The target is a bacterial retroviral aspartyl protease.

Target sequence: MEGTATSELHMFRKVLPRPPEMGRLLVNVTVSNATDPSMTLDCEALVDTGASHLVLPAAWKPRLGKLETVRILYPETATQETVRGEICGPIRLEVEGFGPIFTEVMFINMHPTDGRYEPMLGYTPLEQIPVTVDMARHRLVEVAADLR

Starting minibinder sequence: QHLRNRQFRFRIRGLNLAVVVQPREDGSAKIFAFRVDPDGKTEPLFVREAPDARRLSRRVVRRLVARELR

Structure prediction before any mutation:
Amino acid sequence: MEGTATSELHMFRKVLPRPPEMGRLLVNVTVSNATDPSMTLDCEALVDTGASHLVLPAAWKPRLGKLETVRILYPETATQETVRGEICGPIRLEVEGFGPIFTEVMFINMHPTDGRYEPMLGYTPLEQIPVTVDMARHRLVEVAADLR
Amino acid sequence: QHLRNRQFRFRIRGLNLAVVVQPREDGSAKIFAFRVDPDGKTEPLFVREAPDARRLSRRVVRRLVARELR
């Protein structure tokens, strides 16, 4: 619908890198199929508020068993390459140190580097926990529920 | 198209429940219900379909779930 708006967001993220003094924030997560909890995986995910969803390699989808497909998207990368994103759920997500949530996962075809994929933890699950990124302490911090 | 997944928490007949409403592209929705234990573990209870996701307010969802628990 609005390819221009999507392209601008990708360019904006590419042009404005994370502040150097913060580095990369990696968190341990457990992901399971909400309707078949025996189907689970653990991984380290890069916190990336430029992404909307929990993003996992498509190669890992079978490890979570049968998941309902919610939507198929074809987002463009910063190099204007179209990739297929499959949004599935519900999944149960537990970020180490915080309570579990139900959310959706986007599977994309990731190319591993040295046999390692880089899953991403985007802003929707961060809001659902809820947590925010504490840049000074290089960690996630639970957001207070009652604001006065 | 404007519909997103929604989650509700209910307490019905002594059970703590998490309910996920998953809209589908054809305008319908799937409704997933889970029991939540005091330690936070979850157990799937049932899945139901609704023909029109736009009609699934919190109150409608609660009523549907309560009916399924009888």
């Amino acid at each position: 619908m609005e390819g221009t708006a999507t392209s601008e967001l990708h360019m904006f993220r590419k042009v404005l890198p994370r502040p150097p003094e913060m580095g990369r924030l990696l968190v341990n997560v457990t992901v399971s199929n909400a309707t078949d909890p025996s189907m689970t995986l653990d991984c380290e995910a890069l916190v990336d508020t430029g992404a909307s969803h929990l993003v996992l390699p498509a190669a890992w989808k079978p490890r979570l068993g049968k998941l309902e497909t919610v939507r198929i998207l074809y987002p463009e990368t910063a190099t204007q390459e179209t990739v297929r994103g499959e949004i599935c759920g519900p999944i149960r997500l537990e970020v180490e140190g915080f309570g579990p949530i139900f959310t959706e996962v986007m599977f994309i075809n990731m190319h591993p580097t040295d046999g390692r994929y880089e899953p991403m933890l985007g802003y929707t699950p961060l809001e659902q926990i809820p947590v925010t990124v504490d840049m000074a302490r290089h960690r996630l911090v639970e957001v207070a529920a009652d604001l006065r | 198209q404007h519909l997103r997944n929604r989650q509700f928490r209910f307490r019905i007949r002594g059970l703590n429940l998490a309910v996920v409403v998953q809209p589908r592209e054809d305008g319908s929705a799937k409704i997933f219900a889970f029991r939540v234990d005091p330690d936070g573990k979850t157990e799937p209870l049932f899945v139901r379909e609704a023909p029109d996701a736009r009609r699934l307010s919190r109150r409608v969802v609660r009523r549907l779930v309560a009916r399924e628990l009888r």

All structures here are predictions, and the rankings are computed from their interfaces rather than measured.

What does F8Y+F32Y do to the starting design?

Result: The design ranks higher, and both edits are kept. On the binder's third strand, Tyr32 rests against target Thr35 and Pro90 just as Phe32 does, while position 8, on the first strand, has no lasting contact either way. Nearby contacts shift, but they explain neither the gain nor which edit supplies it.

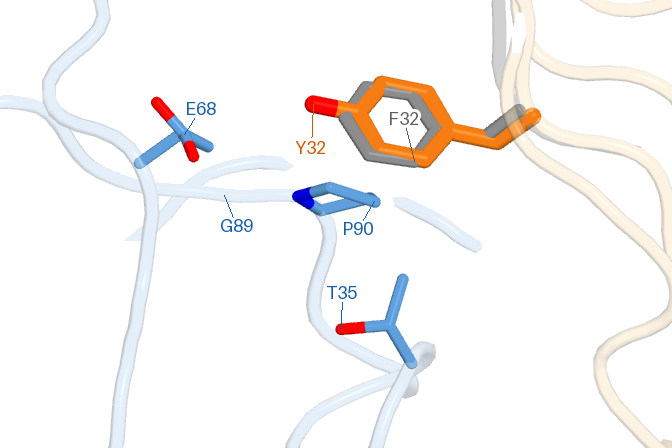
F32Y is shown with the old side chain in gray, the new one in orange, and target Thr35, Glu68, Gly89 and Pro90 in blue. These views use one predicted model apiece and draw its polar contacts as dashes; the description keeps to bonds found in a majority of the models.

How does N5L, in a binder loop, fare?

Result: It ranks higher than the best design so far and is carried forward. Asn5 only grazes the target, whereas Leu5 settles against target Thr103 and Glu104. Binder Gln22 also gains a hydrogen bond to that glutamate. A nonpolar side chain probably fits the carbon portions of these polar residues better.

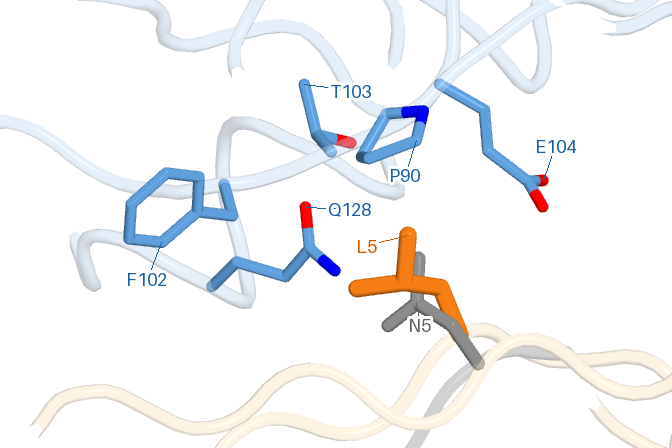
N5L is shown with target Phe102, Thr103 and Glu104.

What happens with F34L+P44E, on the third and fourth strands?

Result: The pair ranks lower and is dropped. Binder Leu34 still meets target Phe102 but loses the ring's contact with target Ala34. Binder Glu44 keeps target Thr35 but loses Pro37. Either loss of nonpolar contact could be responsible.

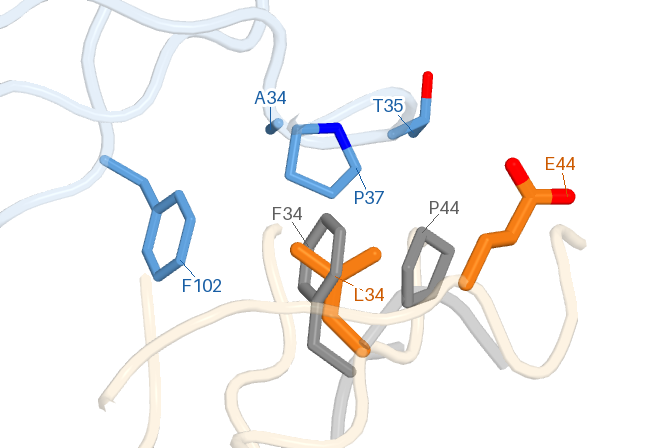
F34L+P44E is shown with target Ala34, Thr35, Pro37 and Phe102.

Does K30L, on the third strand, change the ranking?

Result: The ranking is about the same, so Lys30 stays. Leucine still lies against target Glu68 but cannot form lysine's salt bridge. That charge pair may be dispensable, or new hydrogen bonds from the binder's backbone to target Arg71 may offset its loss.

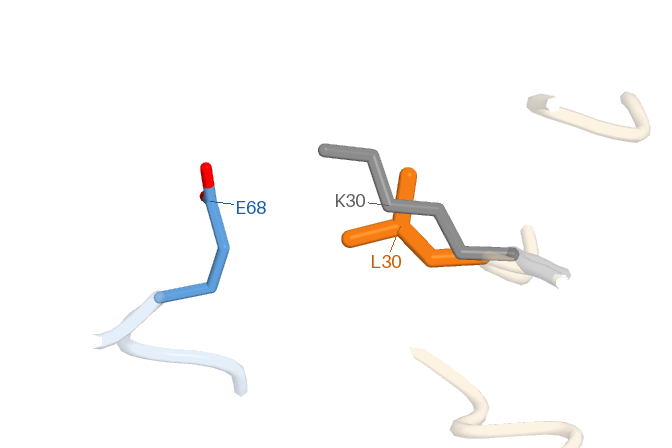
K30L is shown beside target Glu68.

Where does Q22I+P44E place the design?

Result: It ranks lower, and neither edit is kept. On the binder's second strand, Ile22 retains target Val70 and adds Pro90, but cannot make glutamine's hydrogen bond to target Glu104. Binder Glu44 hardly reaches the target, giving up proline's fit against Thr35 and Pro37. Both changes plausibly contribute.

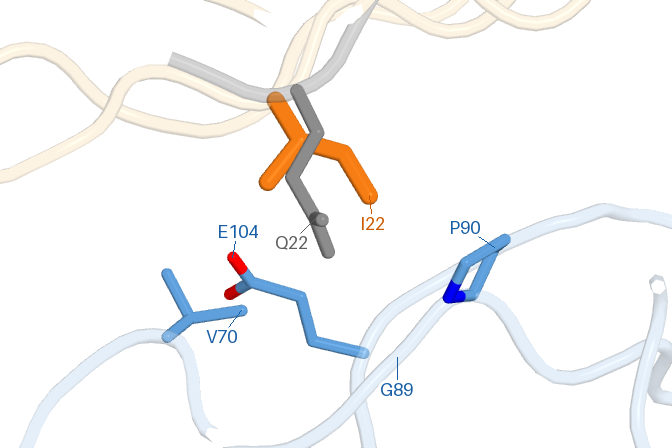
Q22I is shown with target Val70, Gly89, Pro90 and Glu104.

What comes of the loop edits L3M+E25A?

Result: The design is roughly level with the best design so far, which stands. Binder Leu3 and Glu25 both lean on target Arg71, and neither replacement does. Binder His2 takes up contact with that arginine, which may compensate.

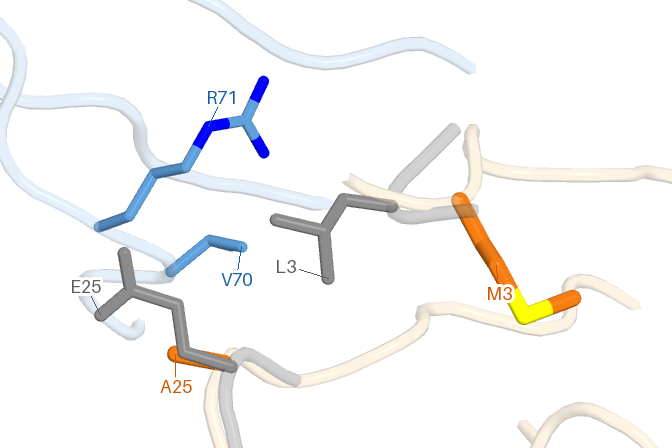
L3M+E25A is shown with target Val70 and Arg71.

How does L5Q+K30R compare?

Result: It ranks far lower and is discarded. Binder Arg30 preserves the salt bridge to target Glu68, but Gln5 only skims target Thr103 and Glu104, where leucine sits closely. Together with the N5L result, this points to the polar replacement at position 5 as the likelier cause.

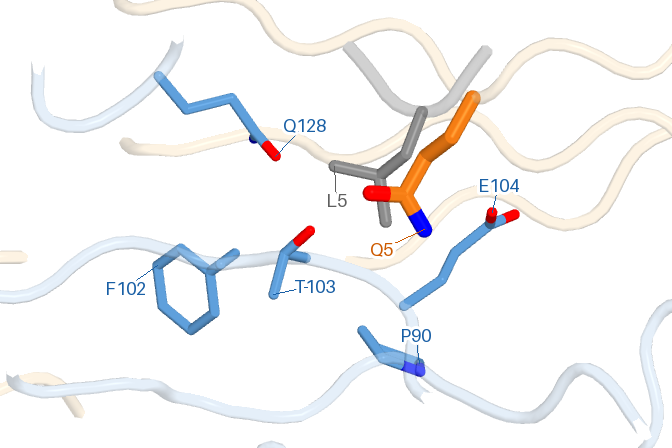
L5Q is shown with target Pro90, Phe102, Thr103 and Glu104.

What is the effect of Y32E+F34Y on the third strand?

Result: The design ranks lower, so both edits are left behind. Binder Glu32 keeps target Pro90 but loses Thr35, while binder Tyr34 keeps the old ring's contacts and adds target Thr35. Trading a broad ring for a negative charge near target Glu68 seems the more costly edit, though it is not tested alone.

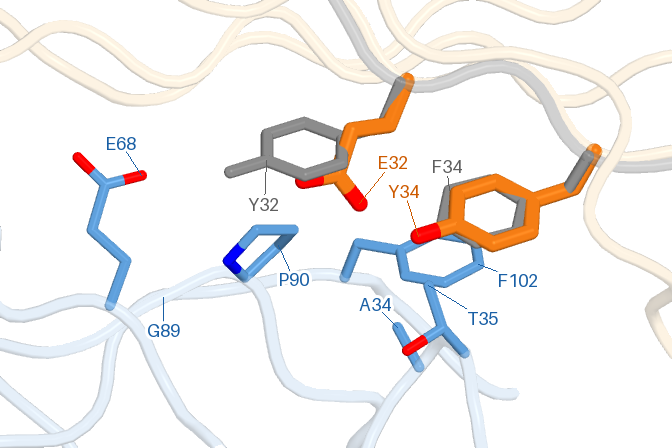
Y32E+F34Y is shown with target Ala34, Thr35, Glu68, Pro90 and Phe102.

How does the design respond to P23L+F34L?

Result: It ranks far lower, and the pair is dropped. Binder Leu34 again loses target Ala34. Position 23 only brushes target Val70 before and after, but neighboring binder Gln22 loses its hydrogen bond to target Glu104. Proline restricts the backbone, so it may help hold this part of the second strand in place.

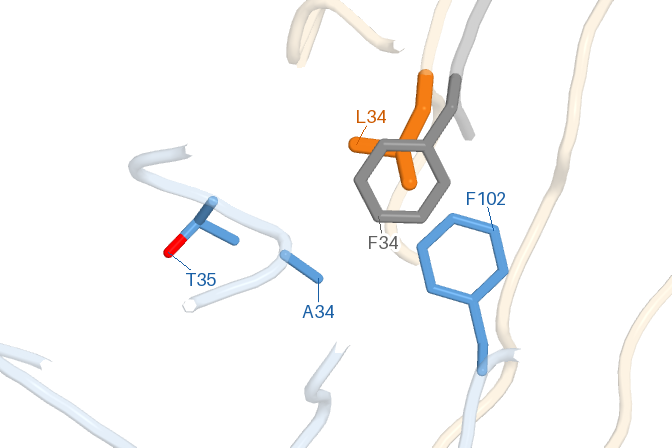
F34L is shown with target Ala34, Thr35 and Phe102.

What follows from Y32N+P44Y?

Result: A much lower ranking follows, and neither edit stays. The short binder Asn32 reaches target Pro90 but no longer Thr35, and binder Tyr44 touches target Thr35 but not Pro37. The hydrogen bond from binder Gln22 to target Glu104 also disappears. A ring at position 44 apparently cannot make up for these losses.

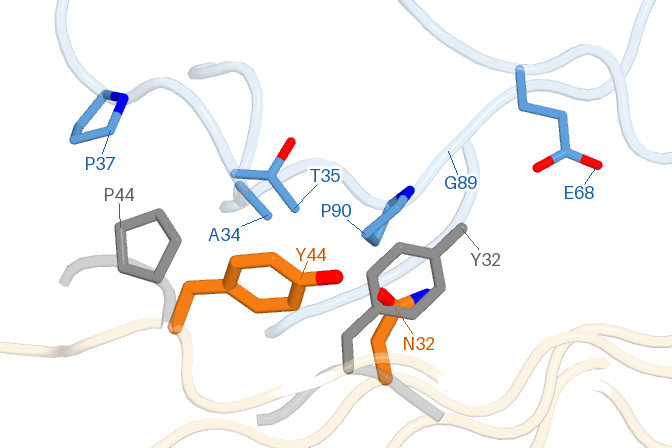
Y32N+P44Y is shown with target Thr35, Pro37 and Pro90.

Where does Q7A+K30N land?

Result: It ranks higher and becomes the best design so far. On the binder's first strand, Ala7 still touches target Phe102 but gives up glutamine's hydrogen bond to its backbone. Binder Asn30 replaces the salt bridge to target Glu68 with a hydrogen bond. Meanwhile binder Gln22 meets target Gly89, binder Arg24 meets target Val70, and binder Glu25 forms a hydrogen bond with that valine, backbone to backbone. Shorter side chains may let the sheet settle closer, but neither edit can be credited alone.

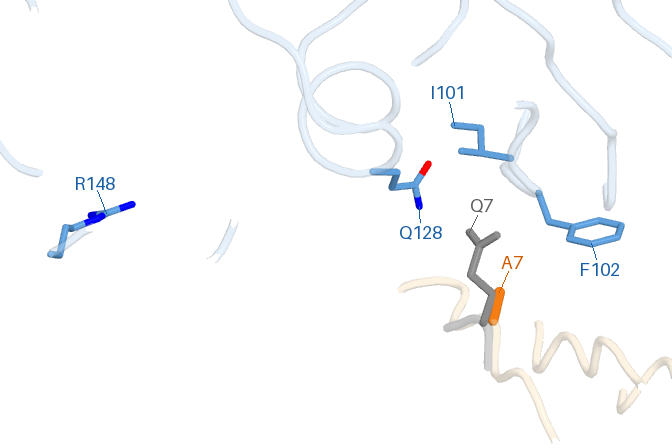
Q7A is shown with target Ile101, Phe102, Gln128 and Arg148.

What does V20L do on the second strand?

Result: This design ranks far lower, so Val20 stays. Leucine keeps target Phe102 and adds Pro90, but binder Ala18 loses target Phe102 and binder Arg24 loses target Val70. The longer side chain probably nudges its neighbors out of place, at a cost that outweighs its extra contact.

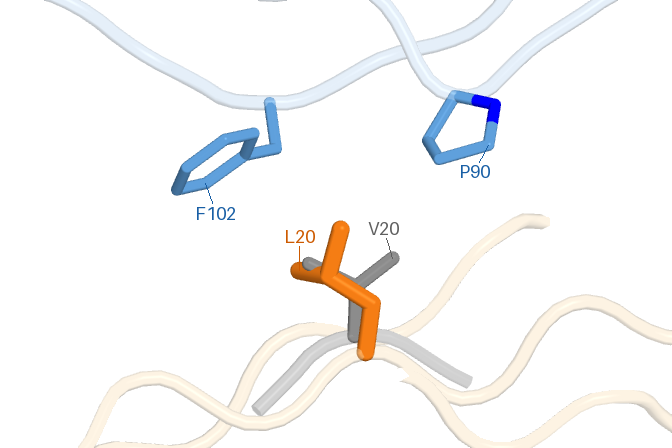
V20L is shown with target Pro90 and Phe102.

How does Y32T+F34Q fare?

Result: The pair ranks much lower and is not kept. Binder Thr32 holds target Thr35 but loses Pro90. Binder Gln34 still touches target Phe102, but exchanges the ring's close fit against target Ala34 and Thr35 for a hydrogen bond to the alanine's backbone. Smaller polar groups appear to cover this patch less well than aromatic rings.

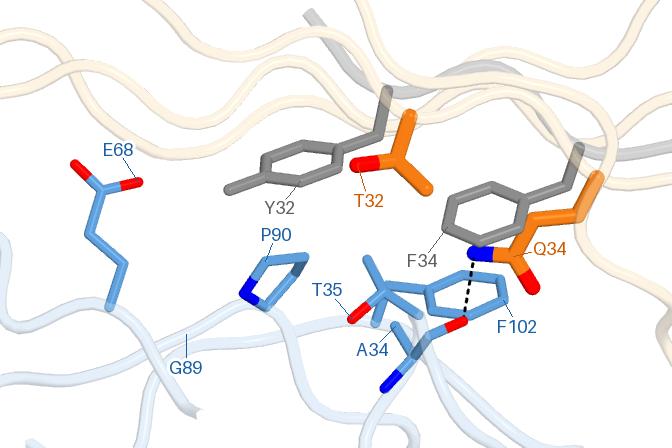
Y32T+F34Q is shown with target Ala34, Thr35, Pro90 and Phe102.

What happens with V20F+G40Q?

Result: The design ranks far lower, and both edits are dropped. Binder Phe20 extends beyond target Phe102 to Pro90, Thr103 and Glu104. On the fourth strand, binder Gln40 keeps its backbone hydrogen bond to target Arg92 and adds Pro100. Yet binder Arg24 and Glu25 both lose their hold on target Val70. As with V20L, excess bulk is a likely cause, though G40Q may contribute.

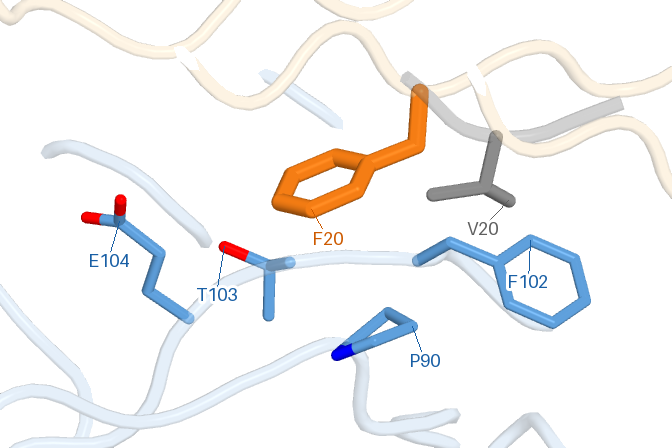
V20F is shown with target Pro90, Phe102, Thr103 and Glu104.

How does Q22H+F34Y compare with the best design so far?

Result: The two rank about equally, and the edits are not adopted. Binder His22 reproduces glutamine's contacts with target Val70 and Gly89 and its hydrogen bond to Glu104. Binder Tyr34 keeps the ring's contacts and adds a hydrogen bond to target Thr35, while binder Tyr32 loses that threonine. Both replacements seem to preserve the chemistry that matters.

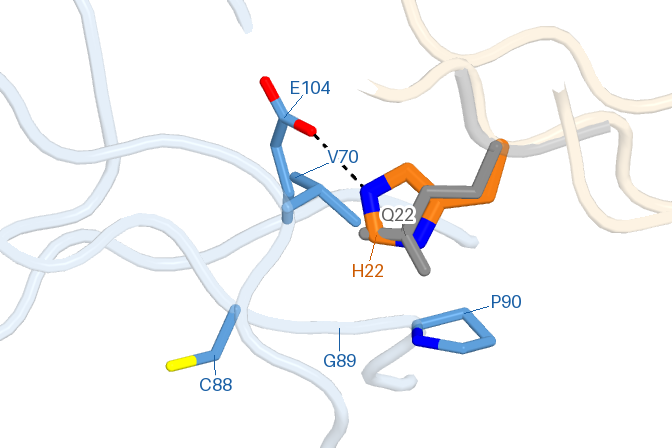
Q22H is shown with target Val70, Gly89, Pro90 and Glu104.

What comes of R4K+E25G, both in loops?

Result: The ranking hardly moves, and the best design so far stands. Binder Lys4 loses arginine's salt bridge to target Glu127. Binder Gly25 loses contact with target Arg71 but keeps the backbone hydrogen bond to Val70, which needs no side chain. The lost contacts appear to matter little.

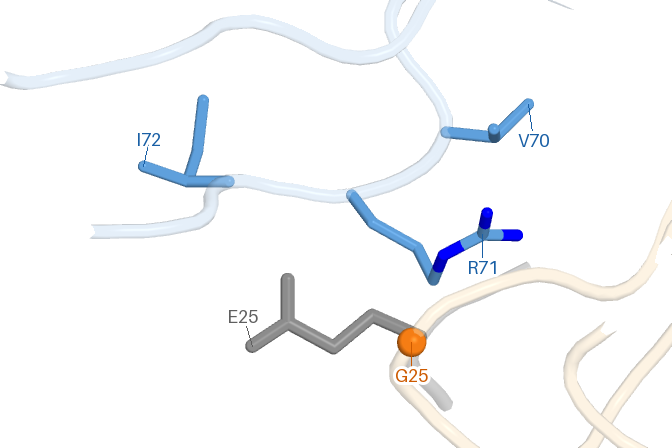
E25G is shown with target Val70, Arg71 and Ile72.

Which design is best overall?

It carries N5L+Q7A+F8Y+K30N+F32Y, ranks far higher than the starting design, and has a confidently predicted interface.

Final sequence: QHLRLRAYRFRIRGLNLAVVVQPREDGSANIYAFRVDPDGKTEPLFVREAPDARRLSRRVVRRLVARELR

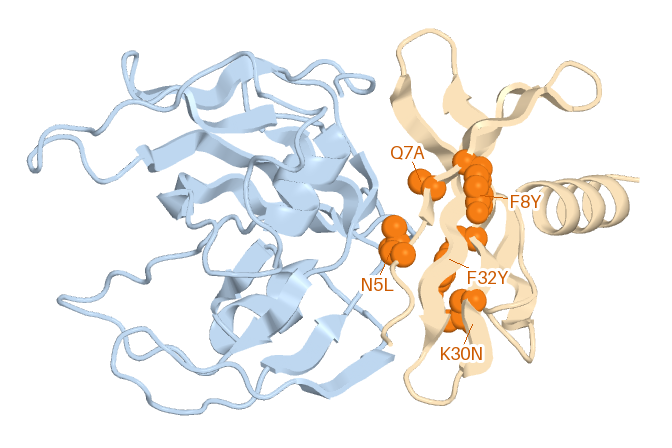
The whole final complex shows the target in pale blue, the binder in pale orange, and the side chains that differ from the start as orange spheres.

What does this target want from a binder?

The predictions favor a sheet that fits closely around target Phe102, using compact nonpolar side chains such as binder Ala7, Ala18 and especially Val20, with binder Leu5 against target Thr103 and Glu104. They also favor aromatic rings at binder positions 32 and 34 to cover target Ala34, Thr35, Pro90 and Phe102, though that evidence comes from paired edits.

Around this core, the favored designs have a hydrogen bond donor at binder position 22, glutamine or histidine, facing target Glu104. The best also uses its backbone to bond with target Val70, Arg71 and Arg92. Binder positions 3, 4, 25 and 30 appear more tolerant, and the salt bridges from positions 4 and 30 look optional.

The predictions argue against enlarging binder Val20, making position 5 polar, or removing either ring at 32 and 34. Designs that replace binder Pro23, Gly40 or Pro44 also rank lower, although always alongside another suspect edit. Extra contacts at one position do not improve predicted binding when they cost the fit of the surrounding sheet.